A phenylalanine set among the charged side chains of a helical surface is the most distinctive residue of this site, on a fungal phosphoglycerate mutase family protein. The binder is a nanobody, numbered sequentially along its chain. Every structure and outcome described here is computed, not measured.

Target: MGWFDDSSDQAQAYEEVTQRPHEAKWSHELIGGAAAYEAAKAYEDHVAQNGHPDEHAQAKEILAGAIGFFVDREVETKGLDFIDREKAKRHAQQQAEEQLNNQYGDRW

Starting nanobody: EVKLVESGGGLVQPGGSLRLSCAASGSLSILGAVGWYRQTPGKQRDLVADIMAADRTYYGDSVKGRFTISRDNTKNTVYLQMNSLKPEDTAVYYCYGETFTYTEYWGQGTQVTVSS

Backbone model:
């Protein structure tokens, strides 16, 4: 199940970042899109194991943790110190929270 | 908290294959990345492969094309399929996981020996 279909900007960003890093046009938007894609899957893995969080803030924190981990790991492993990590994380969080609300907004 | 236990190591001839398994006692969902390191005597542990929730994978240069990492969340298990094994692959293989807050968990290691 995906919050982002195969044609979405986020799915395409994820493929570019993880499968074709040498061709990537690096920006905080690219990494942020990829991070949102990763965080959606991490969130669904959490739900499959633990059920939905009782609080909306807890759901946002799960997304933030996954986003932060992905952004930090990709910036560090690919040597992308010129990328503004905080902008990438905010970009990712906005997209992931939008989909969280689309998928589960009526739960809170 | 996660406890990682490896299995599947052993003695194999050059060109052979082995499949390592890493069973997690807790949920893999708390790990931002999970995978395998290996260590030969007198050397640092080297990252062999890891995998993230949406299947981002990484392989060390010396194993790329020969090893495949995968996971099964329903079994809380990570696998390393090792094909075309060489004597240089002889090492202790450790399962490891890193949480979203960078806490590391390590298995006890399993010996892989590639020899005639």
């Amino acid at each position: 199940m995906g919050w982002f279909d195969d044609s979405s900007d986020q799915a395409q960003a994820y493929e570019e970042v993880t499968q074709r890093p040498h061709e990537a046009k690096w920006s905080h938007e690219l990494i942020g899109g990829a991070a949102a894609y990763e965080a959606a899957k991490a969130y669904e893995d959490h739900v499959a194991q633990n059920g939905h969080p009782d609080e909306h803030a807890q759901a946002k924190e799960i997304l933030a943790g996954a986003i932060g981990f992905f952004v930090d790991r990709e910036v560090e492993t690919k040597g992308l110190d010129f990328i503004d990590r905080e902008k990438a994380k905010r970009h990712a969080q906005q997209q992931a929270e939008e989909q969280l609300n689309n998928q589960y907004g009526d739960r809170w | 908290e996660v406890k990682l236990v490896e299995s599947g190591g052993g003695l194999v001839q050059p060109g052979g294959s082995l499949r390592l398994s890493c069973a997690a006692s807790g949920s893999l969902s708390i790990l931002g990345a999970v995978g395998w390191y290996r260590q030969t005597p007198g050397k640092q542990r080297d990252l062999v492969a890891d995998i993230m929730a949406a299947d981002r994978t990484y392989y060390g240069d010396s194993v790329k094309g020969r090893f495949t990492i995968s996971r099964d969340n329903t079994k809380n298990t990570v696998y390393l399929q090792m094909n075309s094994l060489k004597p240089e692959d002889t090492a202790v293989y450790y399962c490891y996981g890193e949480t979203f807050t960078y806490t590391e968990y390590w298995g006890q290691g399993t010996q892989v020996t590639v020899s005639s």

That phenylalanine is target F69, initially contacted by binder A33, M52, E98, F100 and Y102. In CDR2, binder A53 and A54 make backbone hydrogen bonds to target E38, and binder D50 pairs with target R73. Each variant is compared with the parent, the best design so far.

S29->L + F100->Q is predicted to be very harmful. No reliable pose emerges. In the parent, S29 in CDR1 rests on target D45, and F100 in CDR3 covers target G65, A66 and F69, a nonpolar patch that glutamine may suit poorly.

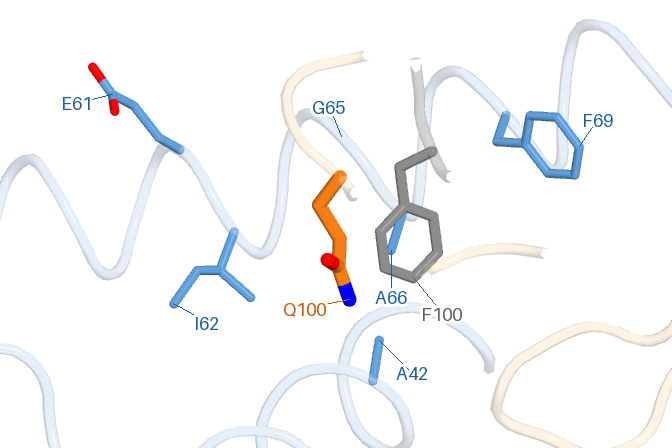
F100->Q near target G65, A66 and F69, with the old side chain gray, the new one orange and target residues blue. In every panel, a dashed line is a polar contact in that particular model; the discussion ignores those that don't recur across predictions.

With M52->D + A53->F, predicted binding is much weaker. Methionine lies against target E38, F69, F70 and R73, whereas aspartate only grazes F69 and R73. Binder F53 reaches the target's phenylalanines but loses the backbone bond to E38, and binder A54 leaves target Y14 and Y37.

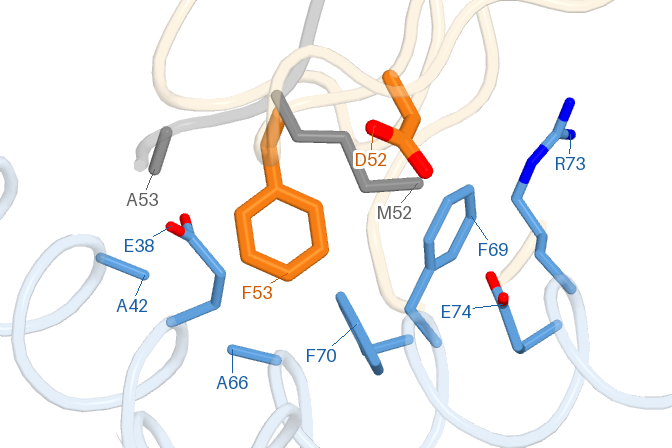
A53->F and M52->D among target E38, F69, F70 and R73.

D50->S + Y96->W + T99->S is computed to be strongly unfavorable. The complex has no dependable pose. Binder Y96 and T99 hardly meet the target in the parent, so removing the salt bridge from D50 to target R73 is the likeliest cause.

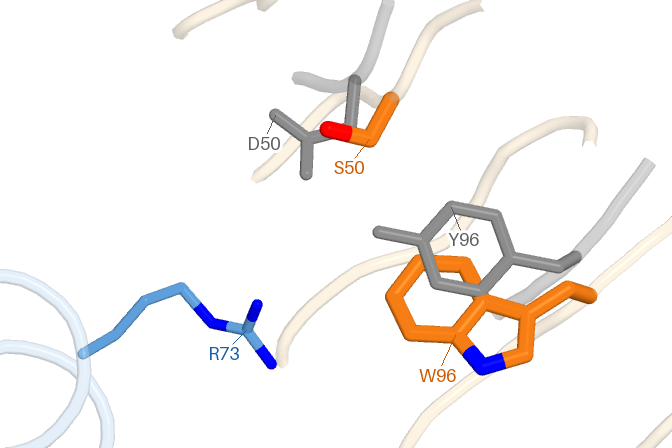
D50->S and Y96->W beside target R73.

For M52->D + F100->Y + Y102->S, predicted binding is far weaker. No pose can be trusted. All three original side chains touch target F69, and serine is probably too short to replace the hydrogen bond from binder Y102 to target D72.

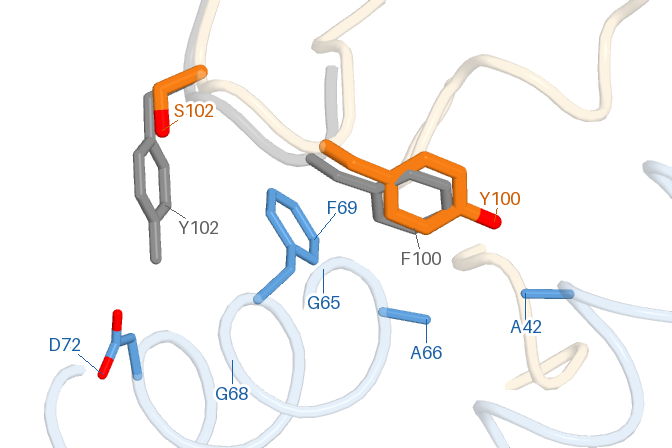
F100->Y and Y102->S, laid onto the parent's pose, near target F69 and D72.

Y58->K + F100->Y is computed to be favorable. Binder Y100 keeps the ring's contacts with target G65, A66 and F69 and adds A42, while K58 in CDR2 brushes target T77, where tyrosine had no stable contact. The wider coverage may help, though either substitution could contribute. Both carry into the new parent.

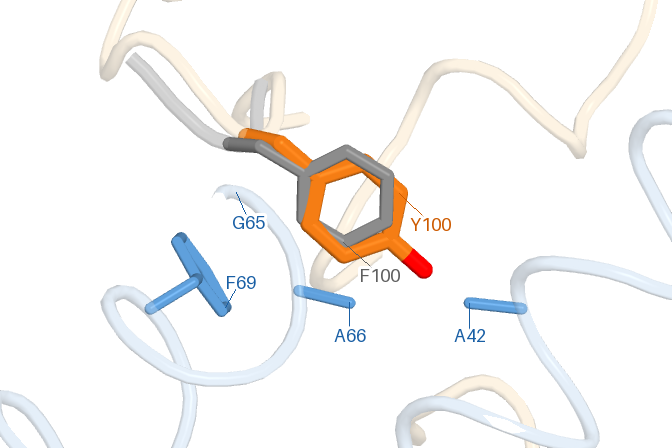
F100->Y against target A42, G65, A66 and F69.

S29->N + A33->G + A54->P is predicted to be highly harmful. The pose shifts, binder positions 29 and 54 disengage, and G33 scarcely reaches target F69. Proline has no backbone NH and restricts the loop, which may explain why both A53 and P54 lack their bonds to target E38.

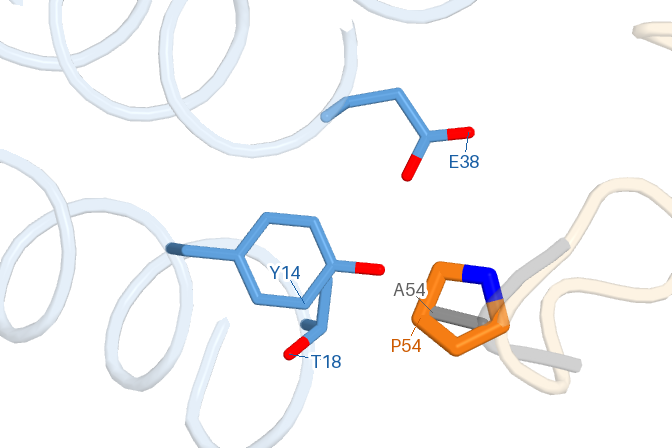
A54->P near target Y14, T18 and E38, with the old binder laid onto the new pose.

Predicted binding for A33->G + D55->T is weaker. The nanobody docks differently, with T55 in CDR2 hydrogen bonding to target D45, whereas aspartate skimmed target Y14. The new bonds apparently do not make up for the rearrangement or for losing the binder A33 methyl against target F69.

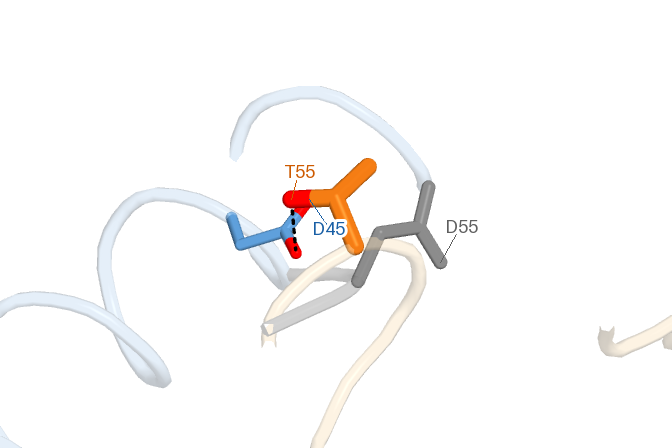
D55->T beside target D45, with the old binder laid onto the new pose.

D50->W + Y100->I is computed to be very unfavorable. No convincing pose forms. Tryptophan cannot make the salt bridge to target R73, and branched isoleucine may cover target G65, A66 and F69 less well than a flat ring.

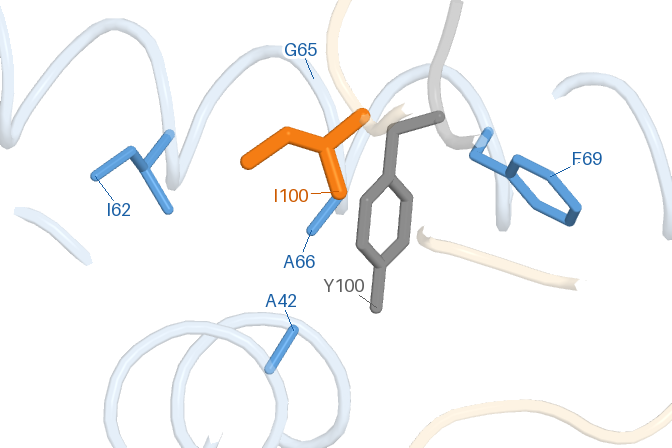
Y100->I near target A42, G65, A66 and F69.

S29->R + A54->K makes predicted binding much weaker. The docking becomes uncertain. Binder A54 normally nestles among target Y14, Y37, E38 and K41, where lysine may be too long and may be repelled by K41.

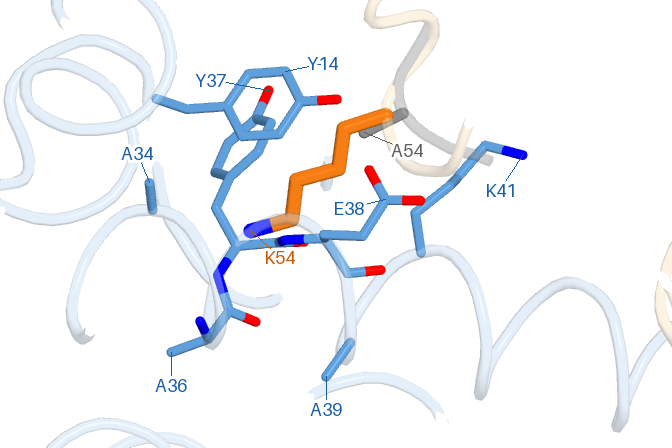
A54->K, laid onto the parent's pose, among target Y14, Y37, E38 and K41.

S27->N + S29->V is predicted to be harmless, with no clear gain. In CDR1, N27 keeps target Q49 and adds a hydrogen bond to N50, while V29 touches both D45 and Q49. Binder A53 gains a backbone bond to target K41, but Y100 loses target A42. The parent stays.

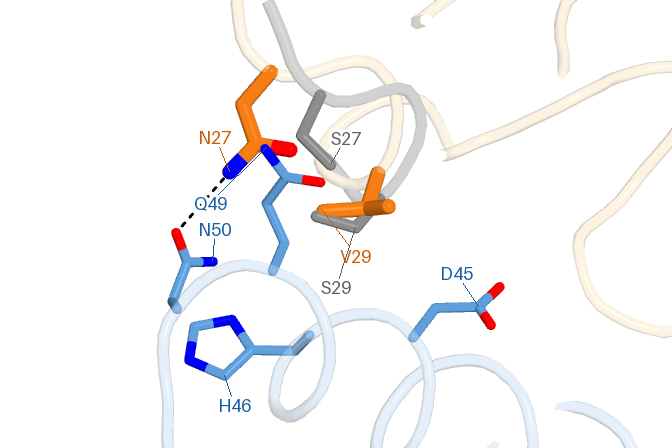
S29->V and S27->N beside target D45, Q49 and N50.

K58->N + Y100->F is predicted to be severely harmful. Binder N58 grazes target R73 instead of T77, and F100 gives up target A42, although A54 gains a backbone bond to target Y14. The direction fits the earlier gain at these positions, but such small contact changes do not explain the size.

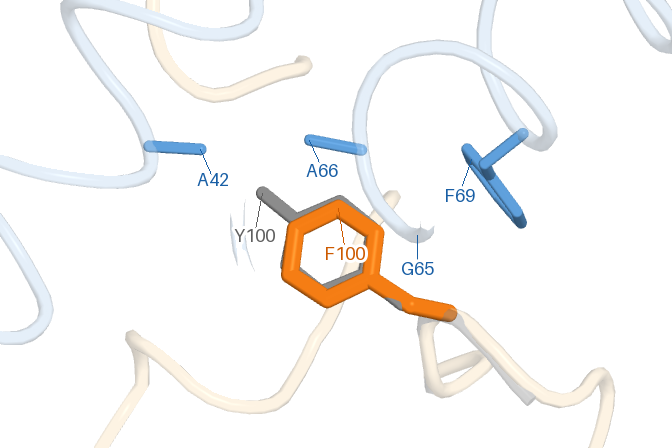
Y100->F against target A42, G65, A66 and F69.

With L31->F + V34->I + R56->G, predicted binding is stronger. Neither CDR1 position holds a stable target contact before or after. Glycine keeps the backbone bond to target Y14 but sheds arginine's packing on Y14 and T18, its salt bridge to E74 and its proximity to positive R73. Binder K58 takes over the E74 bridge, though itself close to target R73 and K78, and binder M52 leaves target F69. One cation may suit this spot better than two, but no substitution is isolated. All three enter the parent.

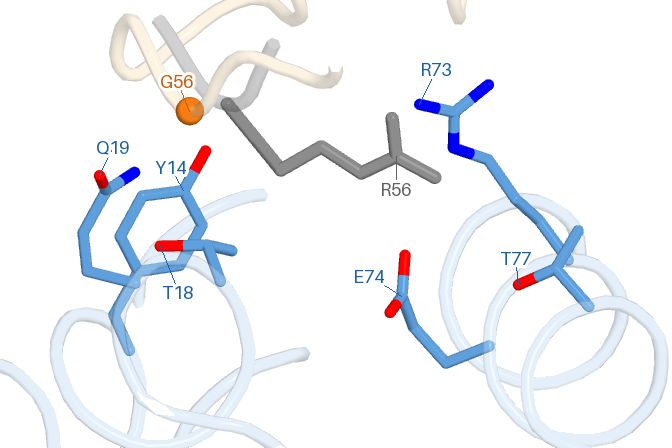
R56->G near target Y14, T18, R73 and E74.

D50->G + A54->N + D55->S is computed to be heavily unfavorable. No credible pose remains. Binder D55 is peripheral, so the lost bridge to target R73 and a larger side chain beside target Y37 and E38 are more plausible causes.

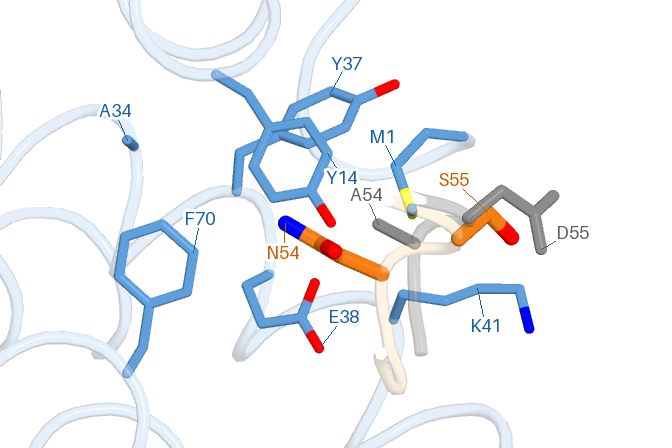
A54->N and D55->S, laid onto the parent's pose, near target Y14, Y37, E38 and K41.

For D50->I + A54->M + Y102->H, predicted binding is much weaker. In a shifted pose, binder I50 has no hold on target R73, and M54 sits on target F69, away from alanine's niche. Binder H102 loses tyrosine's packing on F69 and its hydrogen bonds to target D72 and the G68 backbone.

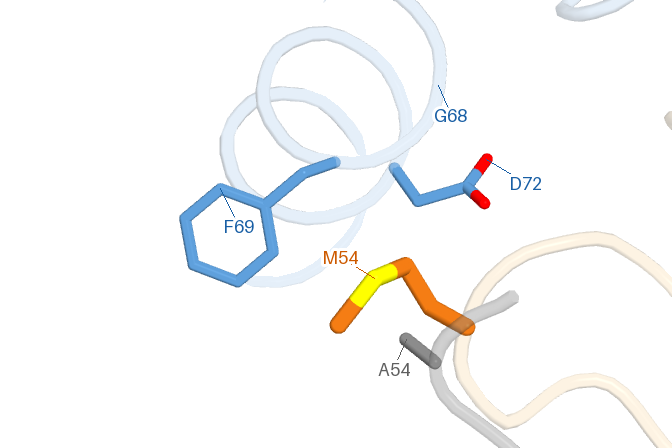
A54->M near target G68, F69 and D72, with the old binder laid onto the new pose.

D50->T + Y100->G is predicted to be very harmful. The model finds no reliable placement. Threonine offers target R73 no countercharge, and glycine leaves no side chain to cover target A42, G65, A66 and F69.

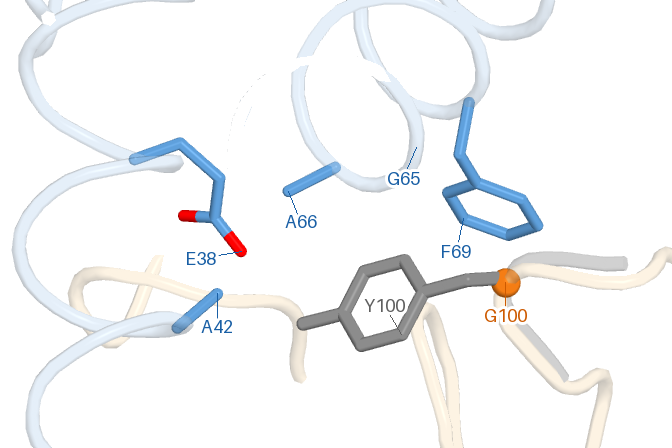
Y100->G, laid onto the parent's pose, near target A42, G65, A66 and F69.

M52->Y + A53->V + G56->R is computed to be unfavorable. Binder Y52 trades target F70 for F69 and a hydrogen bond to E74, and R56 lies along target Y14, T18, E38 and F70. However, V53 moves from target K41 and A42 toward the phenylalanines and loses its backbone bond to E38, suggesting that added bulk displaces the loop.

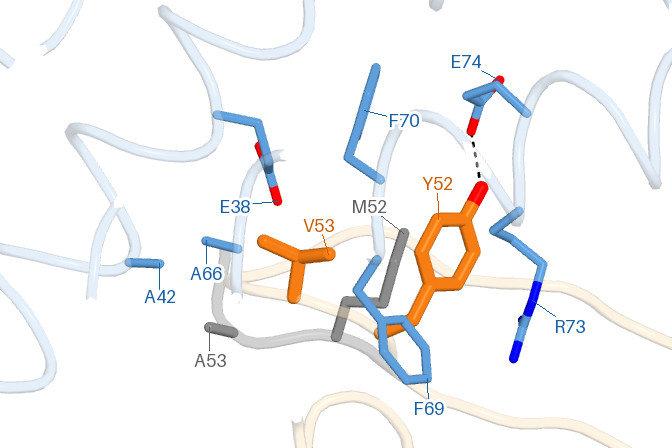
A53->V and M52->Y among target E38, F69, F70 and E74, with the old binder laid onto the new pose.

A53->F + K58->F + Y100->F leaves predicted binding weaker. Here binder F53 keeps the backbone bond to target E38 and extends to D45, so bulk need not break that bond. Binder F58 touches target K78 but cannot pair with E74, F100 loses target A42 and G65, and CDR1 slips from its packing on target D45 and Q49.

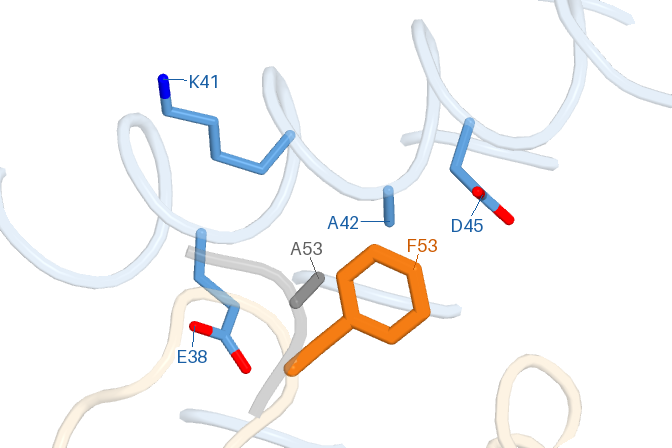
A53->F against target E38, K41, A42 and D45.

G32->K + Y100->R + Y102->W is computed to be strongly unfavorable. The pose moves, and K32 in CDR1 leans on target F69, which glycine only skimmed. Binder R100 leaves the nonpolar patch for target D45 and the A42 backbone, while W102 disengages. CDR3 thus loses its grip on F69, a likely cause.

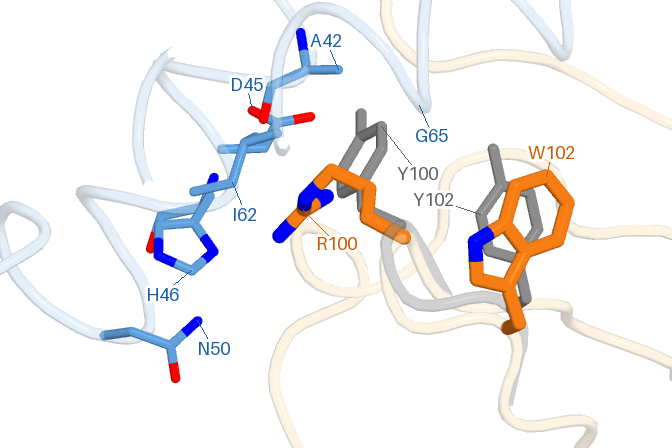
Y100->R and Y102->W near target A42, D45 and G65, with the old binder laid onto the new pose.

The best design carries L31->F + V34->I + R56->G + Y58->K + F100->Y. Its modelled interface is confident, and its predicted binding is much stronger than at the start.

Final nanobody: EVKLVESGGGLVQPGGSLRLSCAASGSLSIFGAIGWYRQTPGKQRDLVADIMAADGTKYGDSVKGRFTISRDNTKNTVYLQMNSLKPEDTAVYYCYGETYTYTEYWGQGTQVTVSS

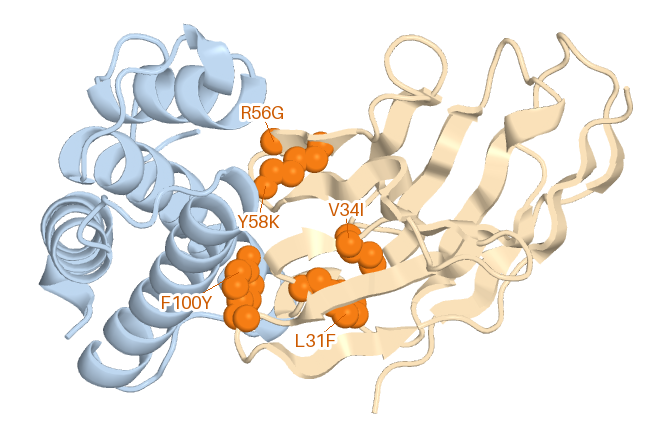
The final complex, target pale blue and binder pale orange, with side chains that differ from the start as orange spheres.

For this target, the predictions favor tyrosines at binder positions 100 and 102, flanking target F69, one covering A42, G65 and A66 and the other bonding to G68 and D72. They favor aspartate at 50 opposite target R73, methionine at 52 against target F70 and R73, and alanines at 53 and 54, which let the backbone approach target E38. Alanine at 33 adds contact with F69, and glycine at 56 accompanies a lysine at 58 that pairs with target E74. Binder positions 27 and 29 tolerate at least modest change.

The predictions argue against removing the charge at 50, enlarging 53 or 54, placing aspartate at 52, or replacing either CDR3 tyrosine. Because substitutions always come in groups here, each preference is an inference from shared outcomes.